Minibinder substitutions against a Nocardioides pyridoxamine 5'-phosphate oxidase family protein

The target is a pyridoxamine 5'-phosphate oxidase family protein from Nocardioides.

Target sequence: MSSASSPTDGPHMADVPGRAGPRTLPRARPDPEAEGVPVLRELDRDECERLLRRGTFGRVVLVSPRGPEIVPVNYTVVGAVVVVRTTPDGTLVRYGADRAIAFEVDVVDDAQWQGWSVVARGVGVLVTDPPAGLDRAWLRPWADGDRAVELHLPWTELTGRQVGAAWDGADALWSRRTAR

Starting binder sequence: SKLEEAIKIIEEAIDILIKLQPEVHEKQNEAKEKGDDEGSERLRELAKEISLSIIALDGFKNEVEKAL

Predicted complex (target, then binder):
């Protein structure tokens, strides 16, 4: 059932969905006119890095002949580099290697009206034989079989936004998701 | 202390390497436009080495930090 977006929810949460589904418990919405209402806040670089390092799933944004594409991926962070394992002739390599790309991760707590997002930007770098010494448990090969290639995104720009009061970042939501 | 100085120098080196990636990318595009396949491939390899160096320097910095 499509429902109209509430005008009170839309403008403040451009990066975060502003509504709960029908099965969620009723929630108190922030009064947008109350002083001290939690609003959108830009995250600094250290906050963005901390949040980025704790996630395991995000989206590469790239441009192909079909236009913008969004590719969901598992990832890890090593140093100042987002690392994604992929296939040698797939979309990520074909349109992400040697190209300006973005990588985005977010977490939303719809019940508490809070969330954050982080975007890393840079040029994708294809790495076909990464050194084993830098391959920690987090970079372990996916399944058995042939080693895939890696797409590295050494970010030159890292930006992020947070919304909501009393938000402790990804740790609270991350713990709930991983504990289940 | 010298450990703190080393950490700062390593961080500066990492920052320079990160900023070098767009410059290498621009030169790679120029080589491709000229049909210079060897030059383009050399620059692709440089971009790979820069990314790996960022990772390696970060690892070294972390080890120096443990000595504090």
């Amino acid at each position: 059932m499509s429902s109209a977006s509430s005008p009170t929810d839309g403008p403040h949460m451009a990066d975060v969905p502003g509504r709960a589904g029908p099965r969620t418990l009723p929630r108190a919405r922030p009064d947008p006119e109350a002083e001290g209402v939690p609003v959108l806040r830009e995250l600094d670089r250290d906050e963005c890095e901390r949040l980025l390092r704790r996630g395991t799933f995000g989206r590469v944004v790239l441009v192909s002949p079909r236009g913008p594409e969004i590719v969901p991926v598992n990832y890890t962070v090593v140093g100042a580099v987002v690392v994604v394992r992929t296939t040698p002739d797939g979309t990520l390599v074909r349109y992400g290697a040697d190209r300006a790309i973005a990588f985005e991760v977010d977490v939303v707590d719809d019940a508490q009206w809070q969330g954050w997002s982080v975007v890393a930007r840079g040029v994708g770098v294809l790495v076909t034989d990464p050194p084993a010494g830098l391959d920690r448990a987090w970079l372990r090969p996916w399944a058995d079989g042939d080693r895939a290639v890696e797409l590295h995104l050494p970010w030159t720009e890292l930006t992020g936004r947070q919304v909501g009061a009393a938000w402790d970042g990804a740790d609270a939501l991350w713990s709930r998701r991983t504990a289940r | 202390s010298k450990l703190e100085e080393a950490i700062k120098i390593i961080e500066e080196a990492i920052d320079i390497l990160i900023k070098l990636q767009p410059e290498v990318h621009e030169k790679q595009n120029e080589a491709k436009e000229k049909g210079d396949d060897e030059g383009s491939e050399r620059l692709r390899e440089l971009a790979k080495e820069i990314s790996l160096s960022i990772i390696a320097l970060d690892g070294f910095k972390n080890e120096v930090e443990k000595a504090l």

All structures and binding effects described here are computed predictions, however plausible, and none has been measured.

1. K32Y is predicted to weaken binding relative to the starting binder, which serves as the first parent (the best design so far). K32, on the binder's first helix, lies close to the target's R99, a like charge. Tyrosine removes that pairing but puts a bulky ring in place of a flexible chain, and the variant has no reliable placement on the target. Removing an apparent repulsion is evidently not enough, and the parent keeps K32.

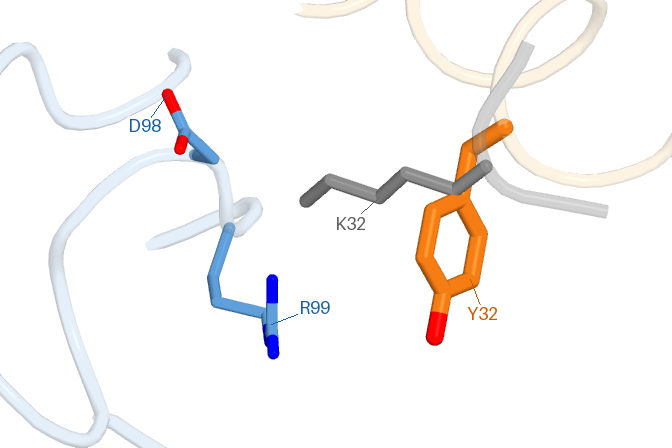
K32Y beside target D98 and R99, with the old side chain in gray, the new one in orange and target residues in blue. These views use one predicted model apiece and draw its polar contacts as dashes; the description keeps to bonds found in a majority of the models.

2. H25N ranks better than the parent. On helix 1, H25 rests against the target's strand residues D98 and V123. The smaller asparagine stays in contact with V123 and forms a hydrogen bond to the backbone of D98, while the binder's K32 no longer sits close to target R99. A compact amide probably suits this partly polar spot, and the eased charge pairing may also help. H25N is carried forward in the new parent.

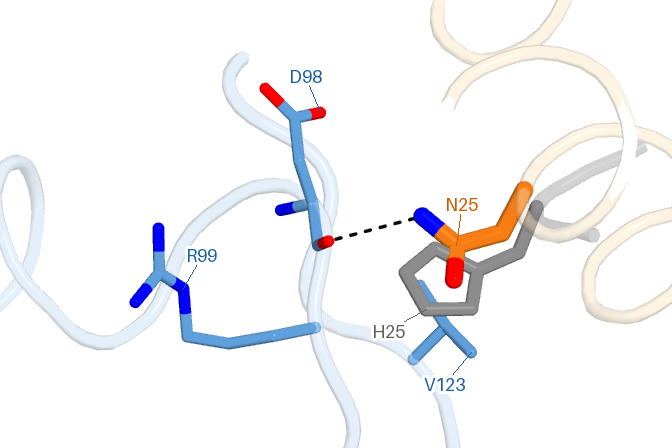
H25N with target residues D98, R99 and V123.

3. With A47Y, the binder is predicted to bind much worse. A47 is on helix 2, where its methyl group lies against the target's V125. The tyrosine variant finds no dependable binding position. An alanine that already reaches the target suggests a close approach between helix and strand, probably too close for an aromatic ring. A47 stays.

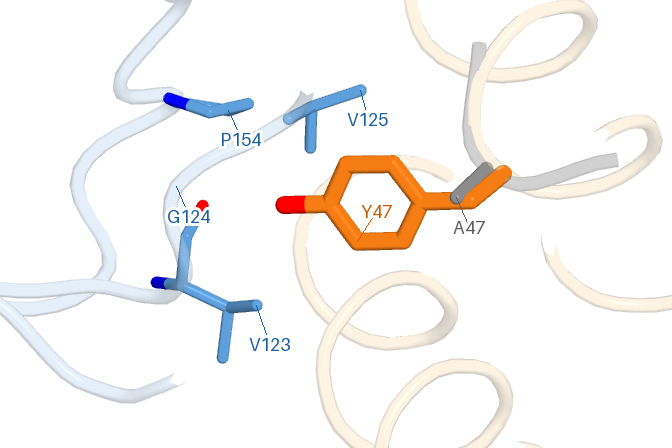
A47Y laid onto the parent's pose, with target V123, G124, V125 and P154.

4. I18Q + V64I is predicted to destabilize the complex substantially. In the parent, I18 on helix 1 leans on the target's T156. Glutamine instead touches target A80 and hydrogen-bonds to the backbone of the loop residues A80 and W155. Position 64, on helix 2, makes no consistent target contact as either valine or isoleucine. The interface change is therefore at position 18, although this pair alone cannot assign the loss to it. Neither substitution is kept.

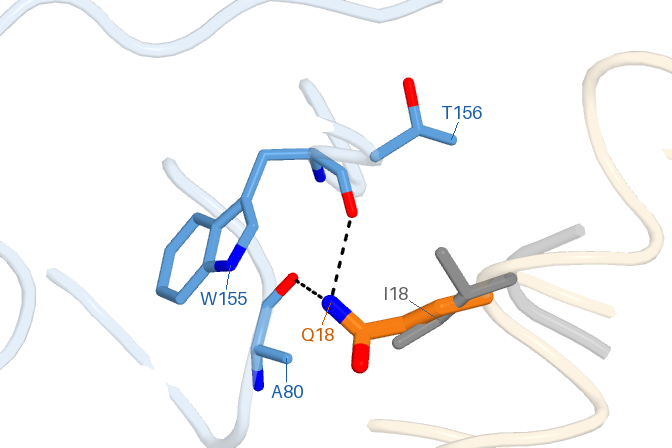
I18Q in the I18Q + V64I design, with target A80, W155 and T156.

5. I18Q on its own also ranks far below the parent. Q18 again gives up the isoleucine's contact with target T156, lying against A80 and hydrogen-bonding to the backbone of W155. This substitution is thus sufficient for a large predicted loss in this parent, without V64I. A likely reason is that an amide pays to shed its water, and the new bonding does not repay both that cost and the lost nonpolar contact. The parent retains I18.

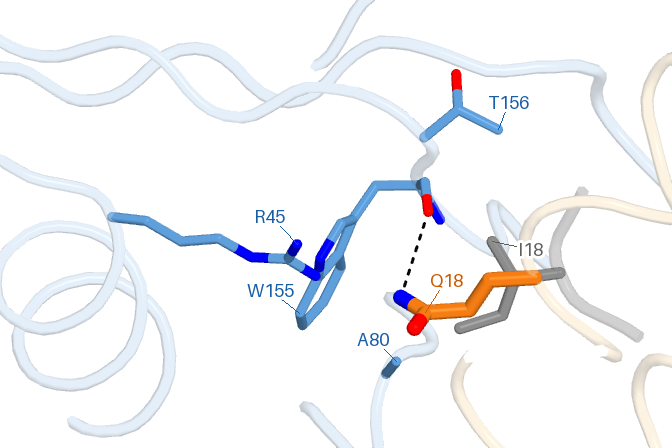
I18Q alone, with target R45, A80, W155 and T156.

6. L52N is predicted to weaken binding. From helix 2, L52 spans the target's V127, on a strand, and P131, in a loop. Asparagine keeps the contact with P131 but loses V127. Both target side chains are nonpolar and offer an amide no hydrogen-bonding partner, so leucine probably covers this patch better. L52 is retained.

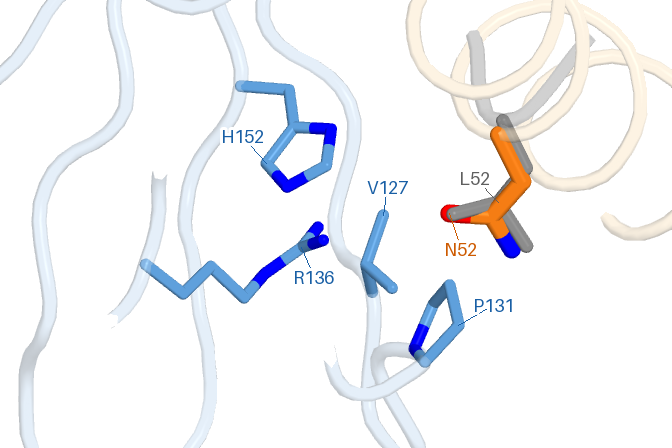
L52N with target V127, P131, R136 and H152.

7. The Q28L + L52A design ranks much worse than the parent. Q28, on helix 1, lies against the target's D98 and hydrogen-bonds to it, which a leucine side chain cannot do. Alanine at 52 is probably too short to span target V127 and P131 as leucine does. The variant has no reliable pose, and either change could be responsible, since each removes a useful-looking feature from a different helix. Both are discarded.

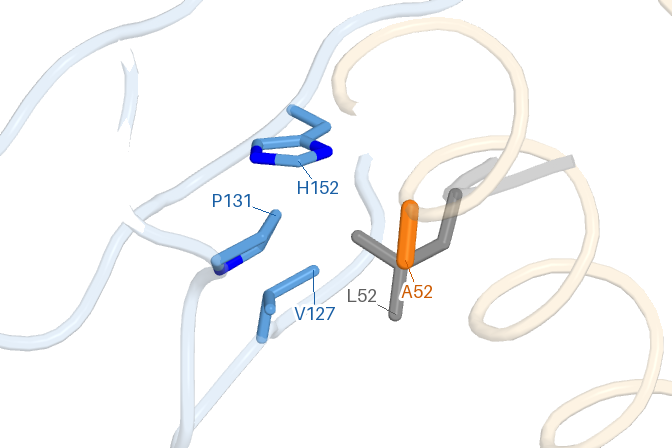
L52A in the Q28L + L52A design, with target V127, P131 and H152.

8. For I18A + K48W, the prediction is much weaker binding. The parent's I18 touches target T156, and K48 on helix 2 lies against target V127, presumably through the hydrocarbon part of its chain. Alanine removes most of the first side chain, while tryptophan makes the second broad and rigid. No convincing arrangement of the complex emerges. Lost contact, crowding or both could explain this, and the parent is unchanged.

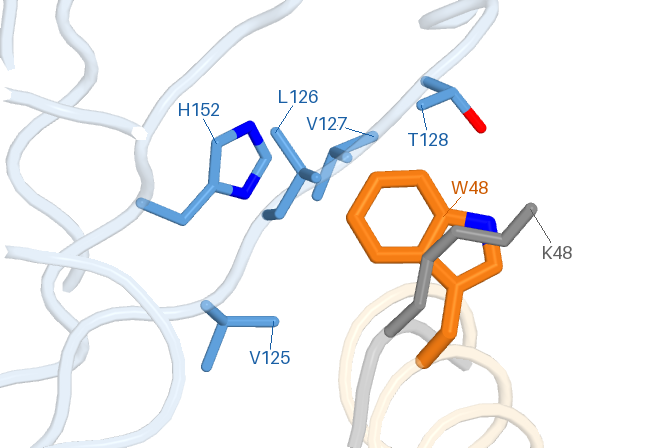
K48W from the I18A + K48W design, laid onto the parent's pose, with target V125, L126, V127, T128 and H152.

9. K48S + I55D is predicted to destabilize the complex severely. In the parent, K48 reaches target V127, and I55, further along helix 2, sits against the strand residues V78 and V81. Serine has little of lysine's reach, and aspartate would bring a negative charge against the valines. The variant cannot be placed with confidence. Burying that charge is a plausible cause, but its effect is not separated from that of K48S. Neither is carried forward.

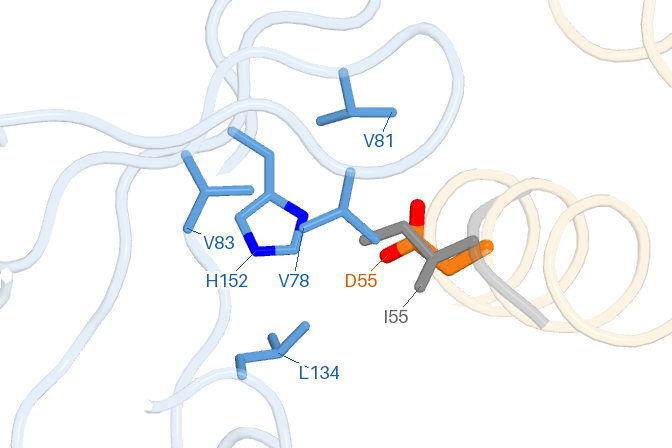
I55D from the K48S + I55D design, laid onto the parent's pose, with target V78, V81, V83, L134 and H152.

10. P22E is predicted to bind far worse than the parent. P22 lies within helix 1, with its ring against the target's T156, and the glutamate variant has no well-defined binding mode. Glutamate is usually the better helix former, but here the proline may supply both a compact nonpolar contact and a local backbone shape that fits the target. P22 stays.

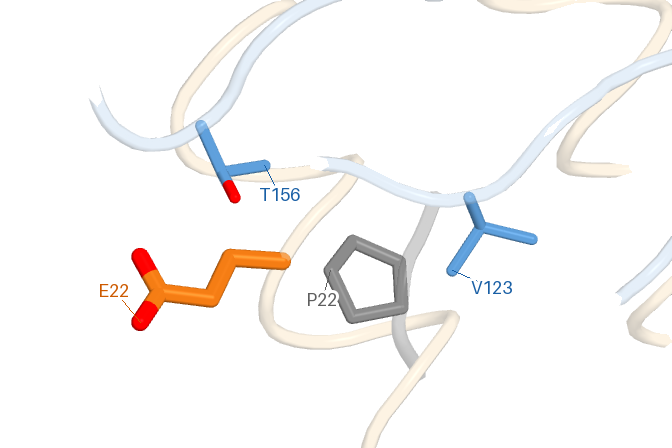
P22E with target V123 and T156.

11. I18F + N25D ranks far worse. Phenylalanine keeps position 18 nonpolar but is larger than the isoleucine that meets target T156. At 25, the parent's asparagine touches target V123 and hydrogen-bonds to the backbone of D98. Aspartate has nearly the same shape, but its side chain cannot donate a hydrogen bond and would put a negative charge near D98. The variant has no trustworthy pose, so these remain possible explanations for a joint result. Both substitutions are dropped.

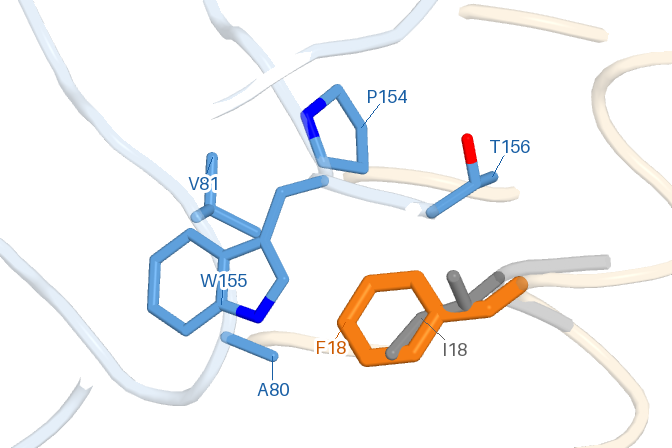
I18F from the I18F + N25D design, laid onto the parent's pose, with target A80, V81, P154, W155 and T156.

12. K19H + Q21V is predicted to strengthen binding. Both positions are on helix 1. K19 has no consistent target contact, whereas histidine rests on the target's T156. Q21 touches target P154, while valine lies against V123 instead, and the binder's I18 picks up a contact with target A80. Replacing long polar chains with a ring and a small branched side chain may seat the helix more snugly, though neither substitution can be credited alone. This design becomes the parent, with H25N retained.

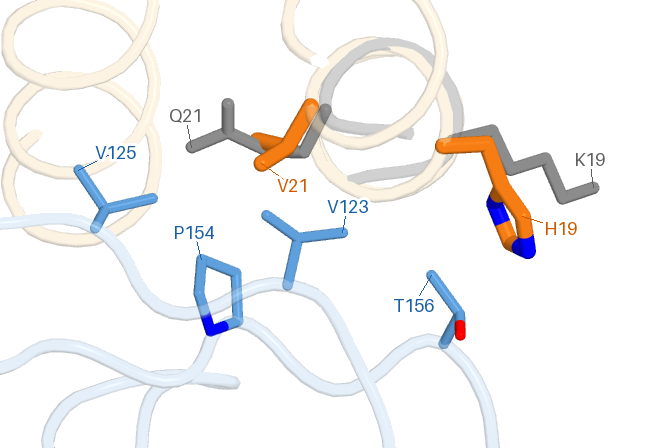
K19H + Q21V with target V123, V125, P154 and T156.

13. I54F is predicted to weaken binding greatly. I54, on helix 2, sits against the target's V81, which I55 also touches. With phenylalanine, the binder has no reliable position on the target. Since the side chain is still hydrophobic, size or shape is the likelier problem: a flat, rigid ring may not fit where the branched chain does. I54 is kept.

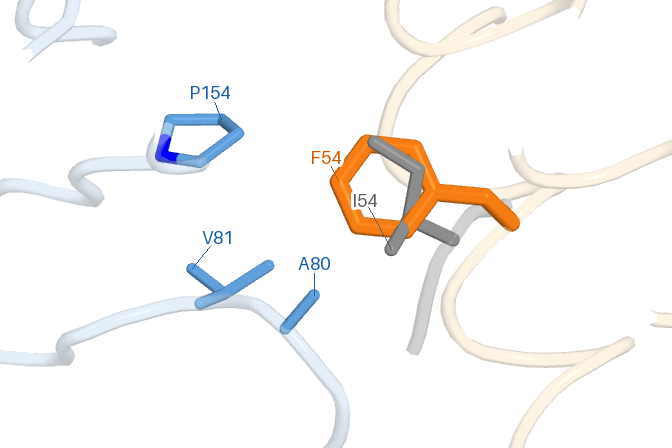
I54F laid onto the parent's pose, with target A80, V81 and P154.

14. I18Q + Q28K ranks about level with the parent. I18 touches target A80 and T156, whereas Q18 lies against A80 and W155 and hydrogen-bonds to the backbone of both. K28 still touches target D98, but loses the glutamine's hydrogen bond and forms no salt bridge. Elsewhere in the binder, H19 gains a hydrogen bond to the backbone of target T156, I54 gains contact with A80, and L52 loses V127. The contrast with designs 4 and 5 suggests that the cost of I18Q depends on its surroundings. H19 may cover for the lost T156 contact, but V21 and K28 also differ from those designs, so the cause is unresolved. The parent stays as it is.

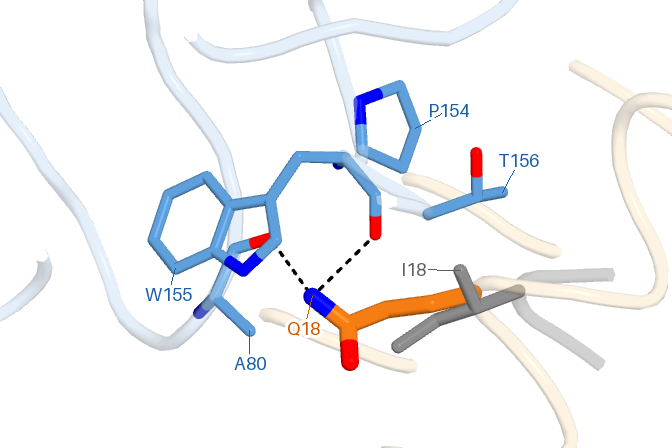
I18Q in the I18Q + Q28K design, with target A80, P154, W155 and T156.

15. With I54Y, the complex is predicted to be much less stable. Tyrosine replaces the isoleucine that meets target V81, and no dependable pose results. Phenylalanine fares similarly without a hydroxyl group, which points to the aromatic ring as the shared difficulty. The substitution is not kept.

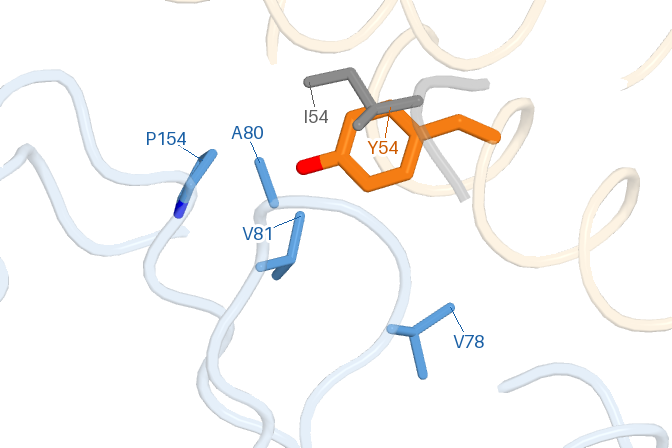
I54Y with target V78, A80, V81 and P154.

The best design overall is design 12, which carries K19H + Q21V + H25N. It ranks far better than the starting binder, and its interface is predicted with confidence.

Final binder sequence: SKLEEAIKIIEEAIDILIHLVPEVNEKQNEAKEKGDDEGSERLRELAKEISLSIIALDGFKNEVEKAL

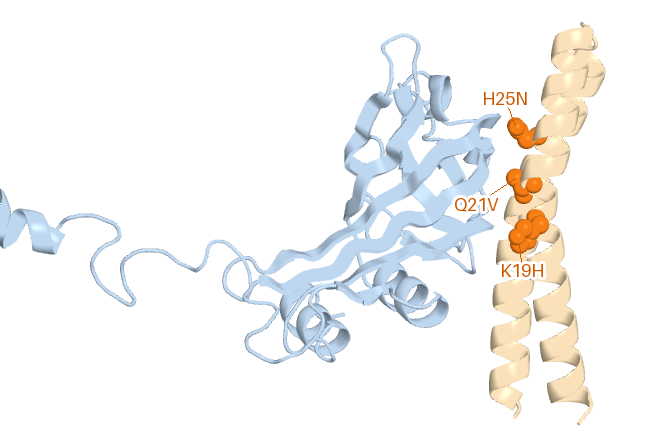
The whole final complex, with the target in pale blue, the binder in pale orange and the side chains that differ from the start as orange spheres.

Against this target, the predictions favor compact side chains on binder helix 1: I18 against target A80 and T156, P22 against T156, and H19 and V21, introduced together, against T156 and V123. Beside target D98 they favor neutral amides. N25 touches D98 and V123, though its backbone hydrogen bond is not seen in the final complex, and Q28 hydrogen-bonds to D98.

On binder helix 2, they favor aliphatic contact with the target's valines: a small A47 at V125, L52 across V127 and P131, a branched I54 at V81, and I55 at V78 and V81. K48 also meets V127, but is changed only alongside other substitutions. The binder's R44, S51 and D58 are never varied, so their importance is untested; R44 touches target D98, S51 touches V125 and hydrogen-bonds to H152, and D58 touches G79.

The predictions argue against aromatic rings at binder positions 47 and 54, tyrosine at 32, glutamate at 22 and asparagine at 52. Aspartate at 25 or 55 is suspect, on evidence from paired substitutions only. Glutamine at 18 at best breaks even despite its added hydrogen bonds, so isoleucine remains the safer choice there.